Researcher: The target is diaminopimelate epimerase from Pseudomonadota, possibly one domain of it: MKLKFSKMHGLGNDFMVIDGVRQTVSLTPEQIRLLGNRQLGIGFDQLLLVEPAREAGHDFRYRIFNNDGGEVEQCGNGARCFAKFVRDQGLTGKSRIEVETRAA

The starting nanobody, numbered sequentially along its chain, is: QVQLVESGGGLVQAGDSLRLSCAASGLDIRGSVMGWFRQAPGREREFVASILDALGVEYGTDSVKGRFAISRDNAKNTMYLQMNSLKPEDTAVYYCAALRINKRGRLEMYWGQGTQVTVSS

A model of the two together, with the target as the first chain:
């Protein structure tokens, strides 16, 4: 099965954005490092994985990984790219999206 | 100890097809990003396409999209580049490359020797 993704940019950063709502996605830190490589990989500052929210009252959650494979909690440009991705892919019709995030 | 050996290059006419092969030894292509670069005379080496088989991720430059297809045969430990509708602009030395994580957890990149593709008008 082919992993579908989007390459996006936001204010000096680039992102690999993956729809984890319509696809089952499991990535190891090593796979993220390979994908993040700018010569042979996709190349990115961060990988954004969009998932269904786990908690009631939220529409989606997103998980953020640096190109070293590590998961992190916050990225301002990532939130903008996430919102655009969700709207562009038709994952919501809402003008305001309630997002669950990972606490530090 | 890692070797990548390209084959299948040659002289063809515009509109023809070629299939390049990259046979790997000392490296398992299943756990690596495998890919192709090309270098035309007087130009910098440019990325053509790559594949990370374990995720089904394929990525290719816009100039070859729809014409070139990357694939692999894991049993032969070999990657392929199918090149269709060749144009004179595709004339270049084509290099196989591999990216893996070594036993120290670091990214390592390997290159083949290159194979010439010449497309005459």
């Amino acid at each position: 099965m082919k992993l579908k993704f989007s390459k996006m940019h936001g204010l000096g950063n680039d992102f690999m954005v993956i729809d984890g709502v319509r696809q089952t996605v499991s990535l190891t830190p090593e796979q993220i490092r390979l994908l993040g490589n700018r010569q042979l990989g996709i190349g990115f500052d961060q990988l954004l994985l969009v998932e269904p929210a786990r908690e009631a009252g939220h529409d989606f959650r997103y998980r953020i990984f640096n190109n070293d494979g590590g998961e992190v909690e916050q990225c301002g440009n990532g939130a903008r790219c996430f919102a655009k991705f969700v709207r562009d892919q038709g994952l919501t019709g809402k003008s305001r999206i309630e997002v669950e995030t990972r606490a530090a | 100890q890692v070797q990548l050996v390209e084959s299948g290059g040659g002289l063809v006419q515009a509109g023809d097809s070629l299939r390049l092969s990259c046979a790997a030894s000392g490296l398992d292509i299943r756990g690596s990003v495998m890919g192709w670069f090309r270098q035309a005379p007087g130009r910098e080496r440019e990325f053509v396409a790559s594949i990370l088989d374990a995720l089904g991720v394929e990525y290719g430059t816009d100039s070859v999209k729809g014409r070139f297809a990357i694939s692999r045969d894991n049993a032969k430990n070999t990657m392929y580049l199918q090149m269709n509708s060749l144009k004179p602009e595709d004339t270049a030395v084509y290099y196989c490359a591999a990216l893996r994580i070594n036993k120290r957890g670091r990214l390592e990149m390997y290159w083949g020797q290159g194979t010439q593709v010449t497309v005459s008008s």

Modeller: All the structures and outcomes here are computed predictions, with no experimental check behind them.

Researcher: The first trial is A97W in the binder's CDR3. How does it stack up against the starting baseline?

Modeller: Far behind in predicted binding. A97 rests against target L40, and with tryptophan there is no reliable bound pose. The large ring probably takes space that the leucine needs.

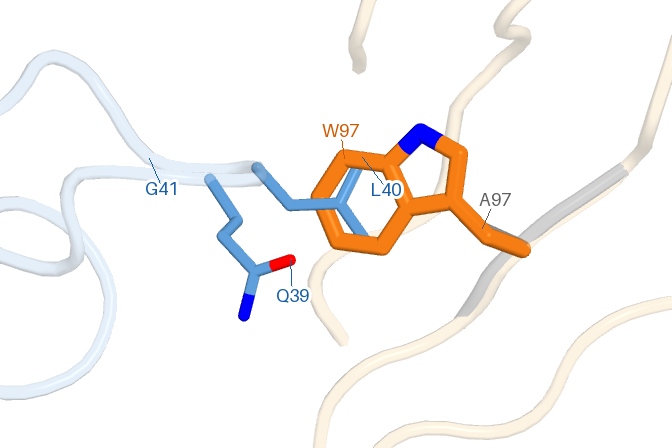
A97W is overlaid on the earlier pose near target Q39, L40 and G41, with the old side chain gray, the new one orange and target residues blue. These views use one predicted model apiece and draw its polar contacts as dashes; only those that persist from model to model count as bonds in the text.

Researcher: Is the CDR3 pair L99F and I101S going to bind worse?

Modeller: Yes, much worse, by prediction. L99 covers target L34, N37 and L40, while I101 meets target E30 and L34. The variant cannot be placed with confidence. Crowding by phenylalanine or loss of nonpolar surface with serine could be responsible, but this trial doesn't separate them.

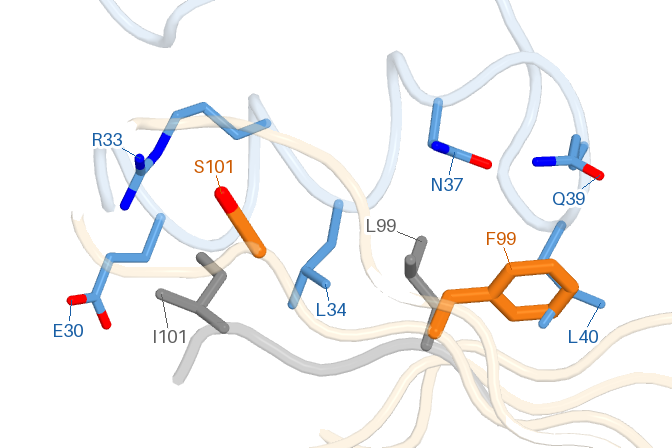
L99F and I101S are overlaid on the earlier pose near target E30, L34, N37 and L40.

Researcher: Which way does L52G, in CDR2, shift affinity?

Modeller: Sharply downward, as modelled. L52 lies against L35 in the target's helix. Glycine removes that side chain, and no dependable pose remains, suggesting that the hydrophobic contact or the loop shape matters.

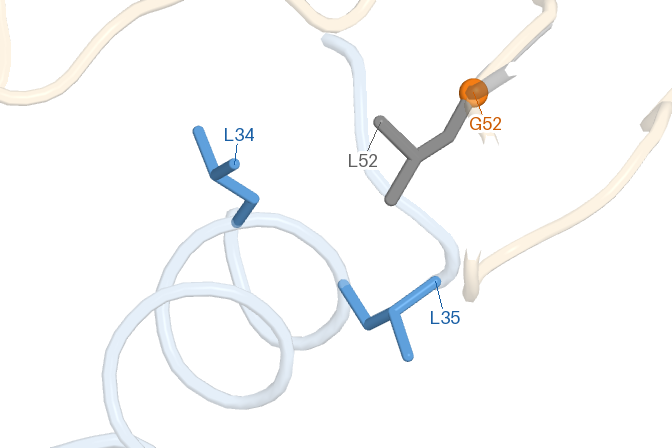
L52G is overlaid on the earlier pose beside target L34 and L35.

Researcher: How does the neighbouring mutation D53A compare with the baseline?

Modeller: Ahead in predicted binding, so it is carried forward. Neither aspartate nor alanine keeps a steady contact with the target, so the contacts don't explain the gain.

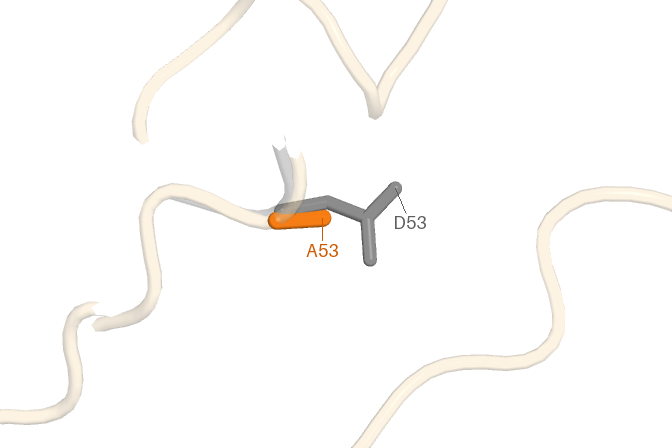
D53A is shown with no target residue near enough to draw.

Researcher: Will G56S, also in CDR2, weaken binding?

Modeller: Yes, the predicted loss is large. The G56 backbone hydrogen-bonds to the backbones of target M1 and L3, whereas the serine variant has no trustworthy pose. Serine may disturb that pairing, though how is unclear.

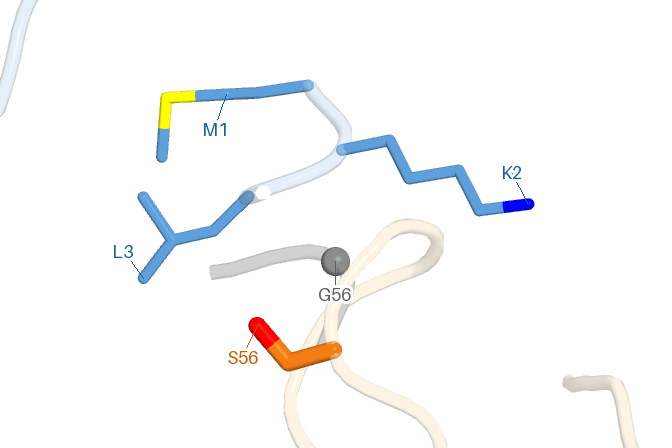
G56S is overlaid on the earlier pose beside target M1, K2 and L3.

Researcher: Where does affinity go with G35S in CDR1 and V57I in CDR2?

Modeller: Steeply down, in the prediction. G35 only grazes target L40, while S35 hydrogen-bonds to its backbone. However, binder S50 loses its own bond to that backbone, and both S50 and binder V33 lose their packing against the leucine. I57 keeps valine's contacts with target L3, F5 and L35 but drops I42. The new bond seems a poor trade, although neither mutation can be blamed alone.

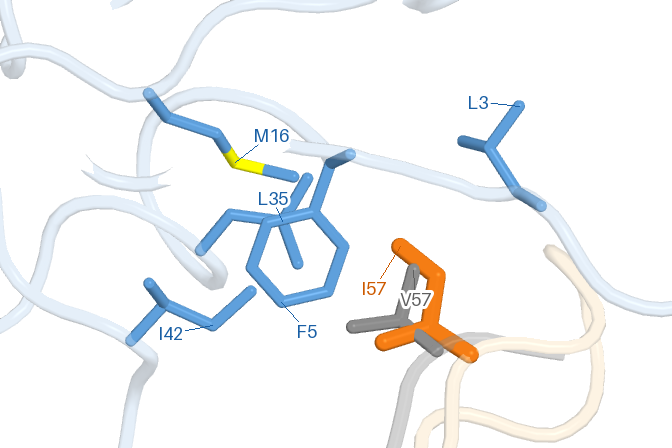
V57I is shown among target L3, F5, M16, L35 and I42.

Researcher: How does V33M, in CDR1, measure up?

Modeller: It leads on predicted binding and joins the baseline. Valine touches target L34 and L40, and methionine extends that to L35 and G41. Its longer, flexible side chain probably fills the nonpolar space between helix and loop better. Binder Y59 also gains target F5, although backbone bonds from binder L55 to target L3 and binder G56 to target M1 are lost.

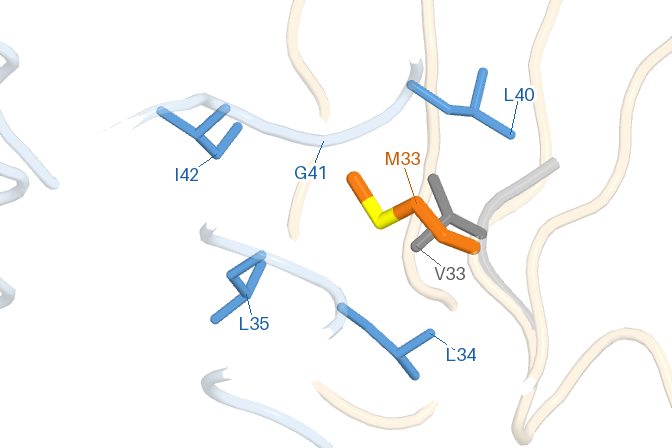
V33M is shown with target L34, L35, L40, G41 and I42.

Researcher: Is L55W, in CDR2, going to bind worse?

Modeller: Yes, it is predicted to be far worse. Leucine sits against target L27, Q31 and L35, and tryptophan exchanges L35 for target T101. Binder G56 and V57 lose their hold on target L3, and binder F47 leaves target L40. The bulky ring appears to unseat the loop.

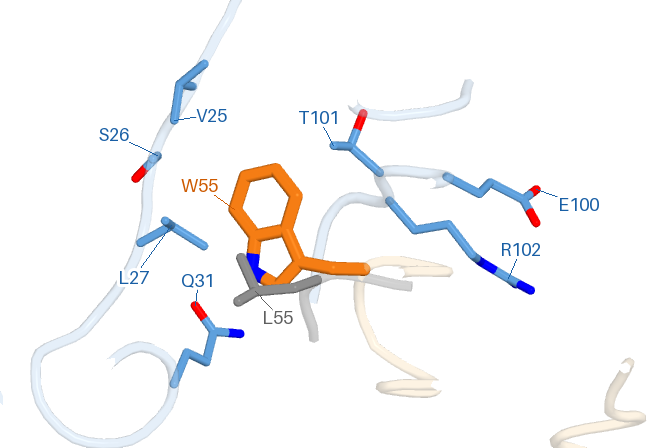
L55W is shown with target residues including L27, Q31 and T101.

Researcher: And in which direction does L55Y move affinity?

Modeller: Downward, as computed, so leucine stays. Tyrosine keeps target L27, reaches M1, L3 and S26, and hydrogen-bonds to the S26 backbone, but gives up Q31 and L35. Both aromatic replacements lose target L35 and the bond between binder G56 and target L3, which suggests that leucine's shape fits this spot better.

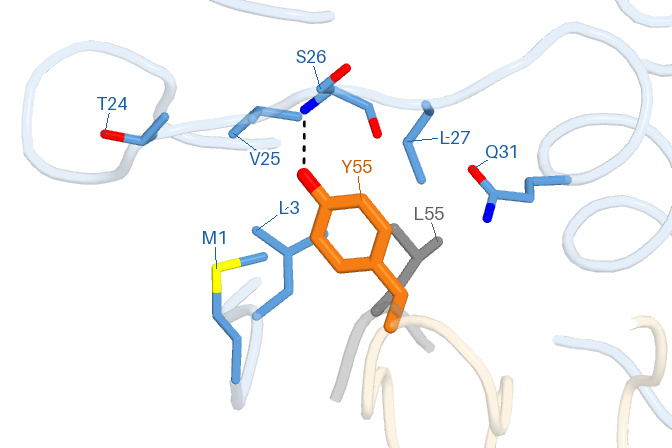
L55Y is shown with target residues including M1, L3, S26, L27 and Q31.

Researcher: Where does Y59I, in CDR2, stand against the baseline?

Modeller: Roughly level in predicted binding, and tyrosine is retained. Isoleucine keeps target I42 and swaps F5 for G41. The backbone bond to target L3 passes from binder G56 to L55, while binder M33 loses target L34 and binder L99 loses target L40. Either side chain seems adequate to cover target I42.

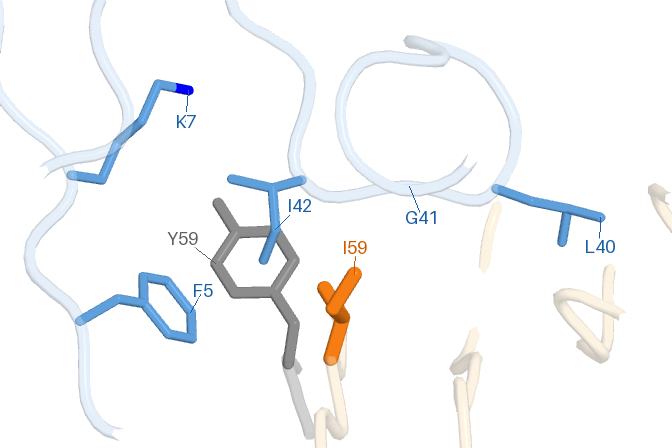
Y59I is shown near target F5, K7, L40, G41 and I42.

Researcher: Does binding suffer with G31N in CDR1 plus L107E in CDR3?

Modeller: No, it is predicted to improve, and both mutations enter the baseline. Binder position 31 only brushes target L34 before and after. L107 skims target R33, L34 and N37, whereas E107 hydrogen-bonds to N37. Elsewhere, binder L52 gains target Q31 and binder L99 loses target L40. Glutamate plausibly suits this polar edge, but its contribution isn't isolated.

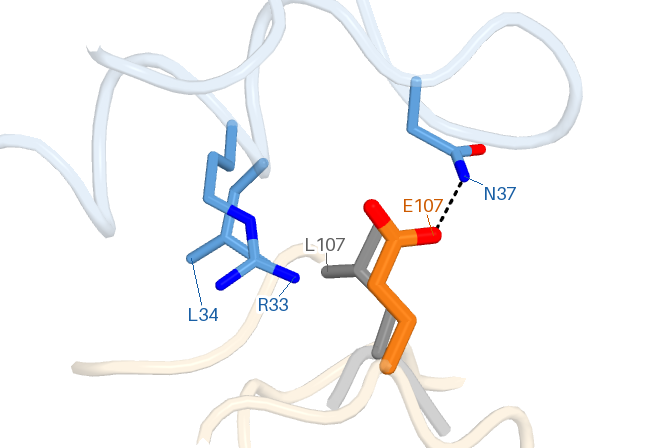
L107E is shown beside target R33, L34 and N37.

Researcher: What does S50Y, in CDR2, do to affinity?

Modeller: Predicted affinity falls a long way. Serine nestles against target L40 and hydrogen-bonds to its backbone. Tyrosine loses both interactions and lies on target G41 and I42 instead. Binder M33 loses target G41 and binder F47 loses target L40, so the ring probably crowds this target loop.

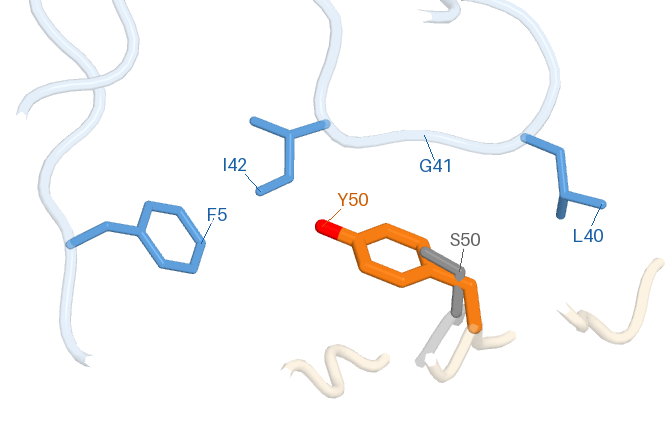
S50Y is shown with target F5, L40, G41 and I42.

Researcher: How does S50R fare against the baseline?

Modeller: Behind it in modelled binding. Arginine retains serine's interactions with target L40, adds a bond to the G41 backbone and touches G41 and I42. Yet binder F47 loses target L40, and binder L52 loses target Q31. Accommodating a long, charged side chain may cost more than the added contacts return.

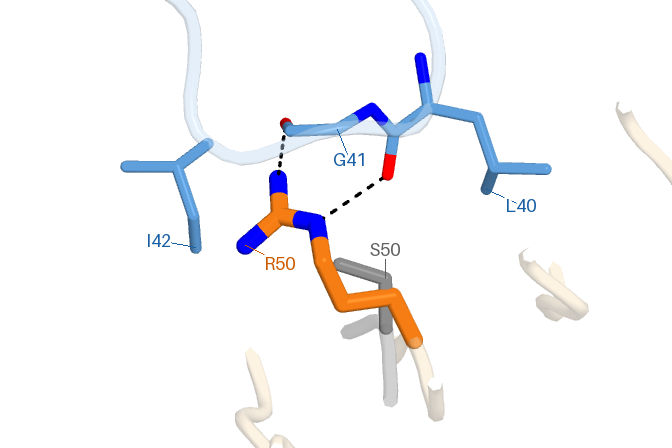
S50R is shown against target L40, G41 and I42.

Researcher: Is S50G, together with G105E in CDR3, going to bind worse?

Modeller: Yes, the prediction is worse. E105 keeps glycine's backbone hydrogen bond to target R33 and adds a salt bridge with it. G50 has no lasting target contact, and binder A97 loses target L40, although binder Y59 now bonds to that leucine's backbone. Losing serine may outweigh the salt bridge, but the effect of G105E alone is unknown.

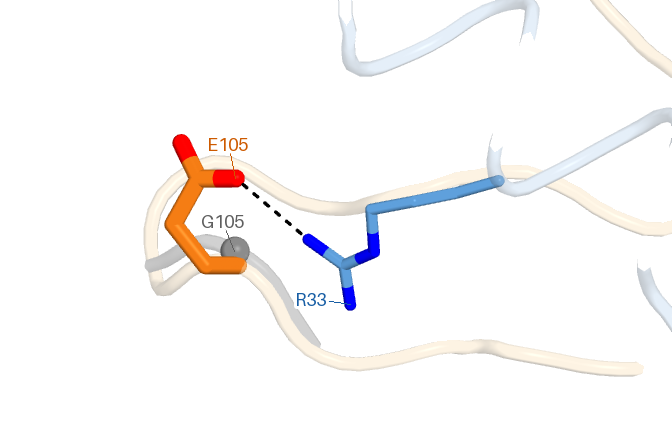
G105E is shown beside target R33.

Researcher: Which way does G56N push affinity?

Modeller: Neither way appreciably, by prediction, so glycine stays. Asparagine preserves the backbone hydrogen bond to target L3. The position can therefore hold a side chain, at least in this baseline, and size alone doesn't explain the earlier G56S result.

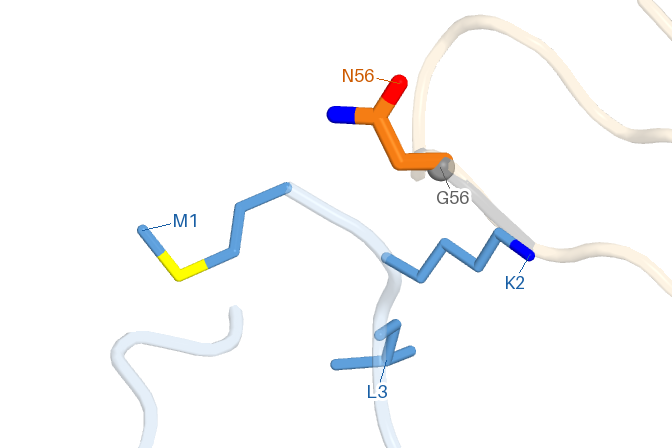
G56N is shown alongside target M1, K2 and L3.

Researcher: How does the CDR1 pair M33V and G35M stack up?

Modeller: Far behind in expected binding, with no credible pose. M33 spans target L34, L35, L40 and G41, while G35 just reaches target L40. Valine allows a bound pose in earlier designs, so crowding by the new methionine is a reasonable suspicion, though both mutations may contribute.

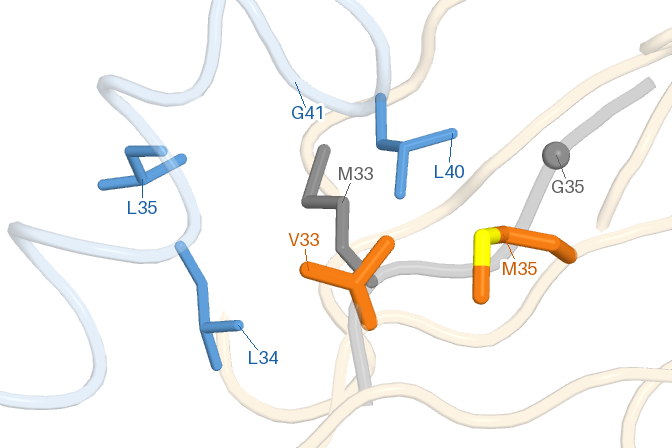
M33V and G35M are shown with target L34, L35, L40 and G41.

Researcher: Will G35E, with A98L in CDR3, make binding weaker?

Modeller: Yes, much weaker, as predicted. Both original residues lightly touch target L40, and the variant has no reliable placement. Extra bulk or a buried charge could be the cause. Every replacement of binder G35 fares badly, but each comes with another mutation.

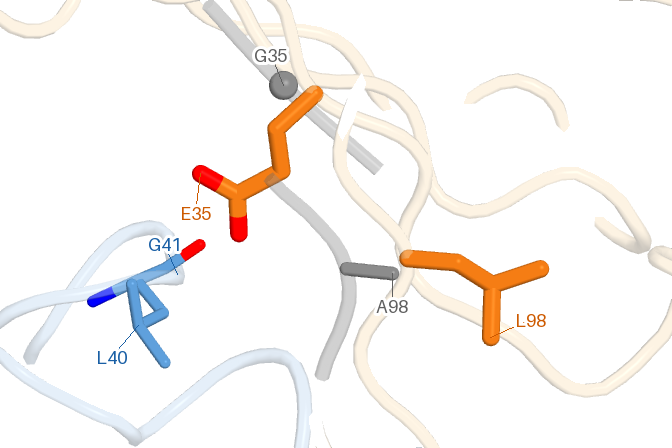
G35E and A98L are shown near target L40 and G41.

Researcher: In which direction does N31P, in CDR1, shift affinity?

Modeller: Neither; predicted affinity is about unchanged, and asparagine stays. Both residues only graze target L34, though binder L52 loses target Q31. This tolerance hints that L107E matters more than G31N in their joint gain.

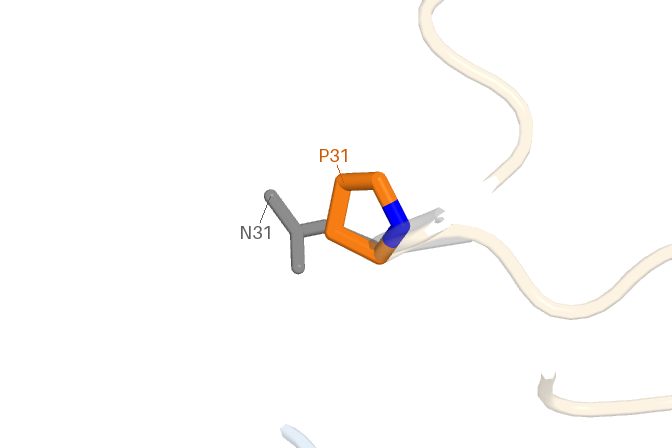
N31P is shown with no target residue close enough to include.

Researcher: Which design is best overall?

Modeller: The one carrying G31N, V33M, D53A and L107E. It is predicted to bind far better than the start, with a confidently modelled interface. Its sequence is: QVQLVESGGGLVQAGDSLRLSCAASGLDIRNSMMGWFRQAPGREREFVASILAALGVEYGTDSVKGRFAISRDNAKNTMYLQMNSLKPEDTAVYYCAALRINKRGREEMYWGQGTQVTVSS

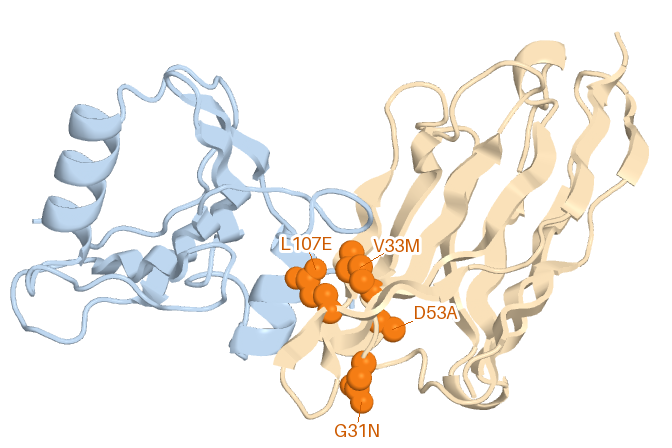
The final complex shows the target in pale blue and the binder in pale orange, with side chains that differ from the start as orange spheres.

Researcher: What does this target want from a binder?

Modeller: The predictions favor close nonpolar packing over target L34, L35, L40 and I42. On the binder, that means flexible methionine at 33, aliphatic side chains at 52, 55, 57, 99 and 101, and tyrosine or isoleucine at 59. Target L40 sits among binder M33, M109 and framework F37 and F47, with small residues at 50, 97 and probably 35 leaving it room.

The favored polar links run from binder S50 to the target L40 backbone, from the CDR2 backbone to target L3, and from binder E58, G105 and E107 to target K2, R33 and N37, respectively.

The predictions argue against crowding target L40, putting large aromatics at binder 55, stripping the side chain from binder 52 or placing serine at binder 56. They favor new hydrogen bonds where the existing packing largely survives.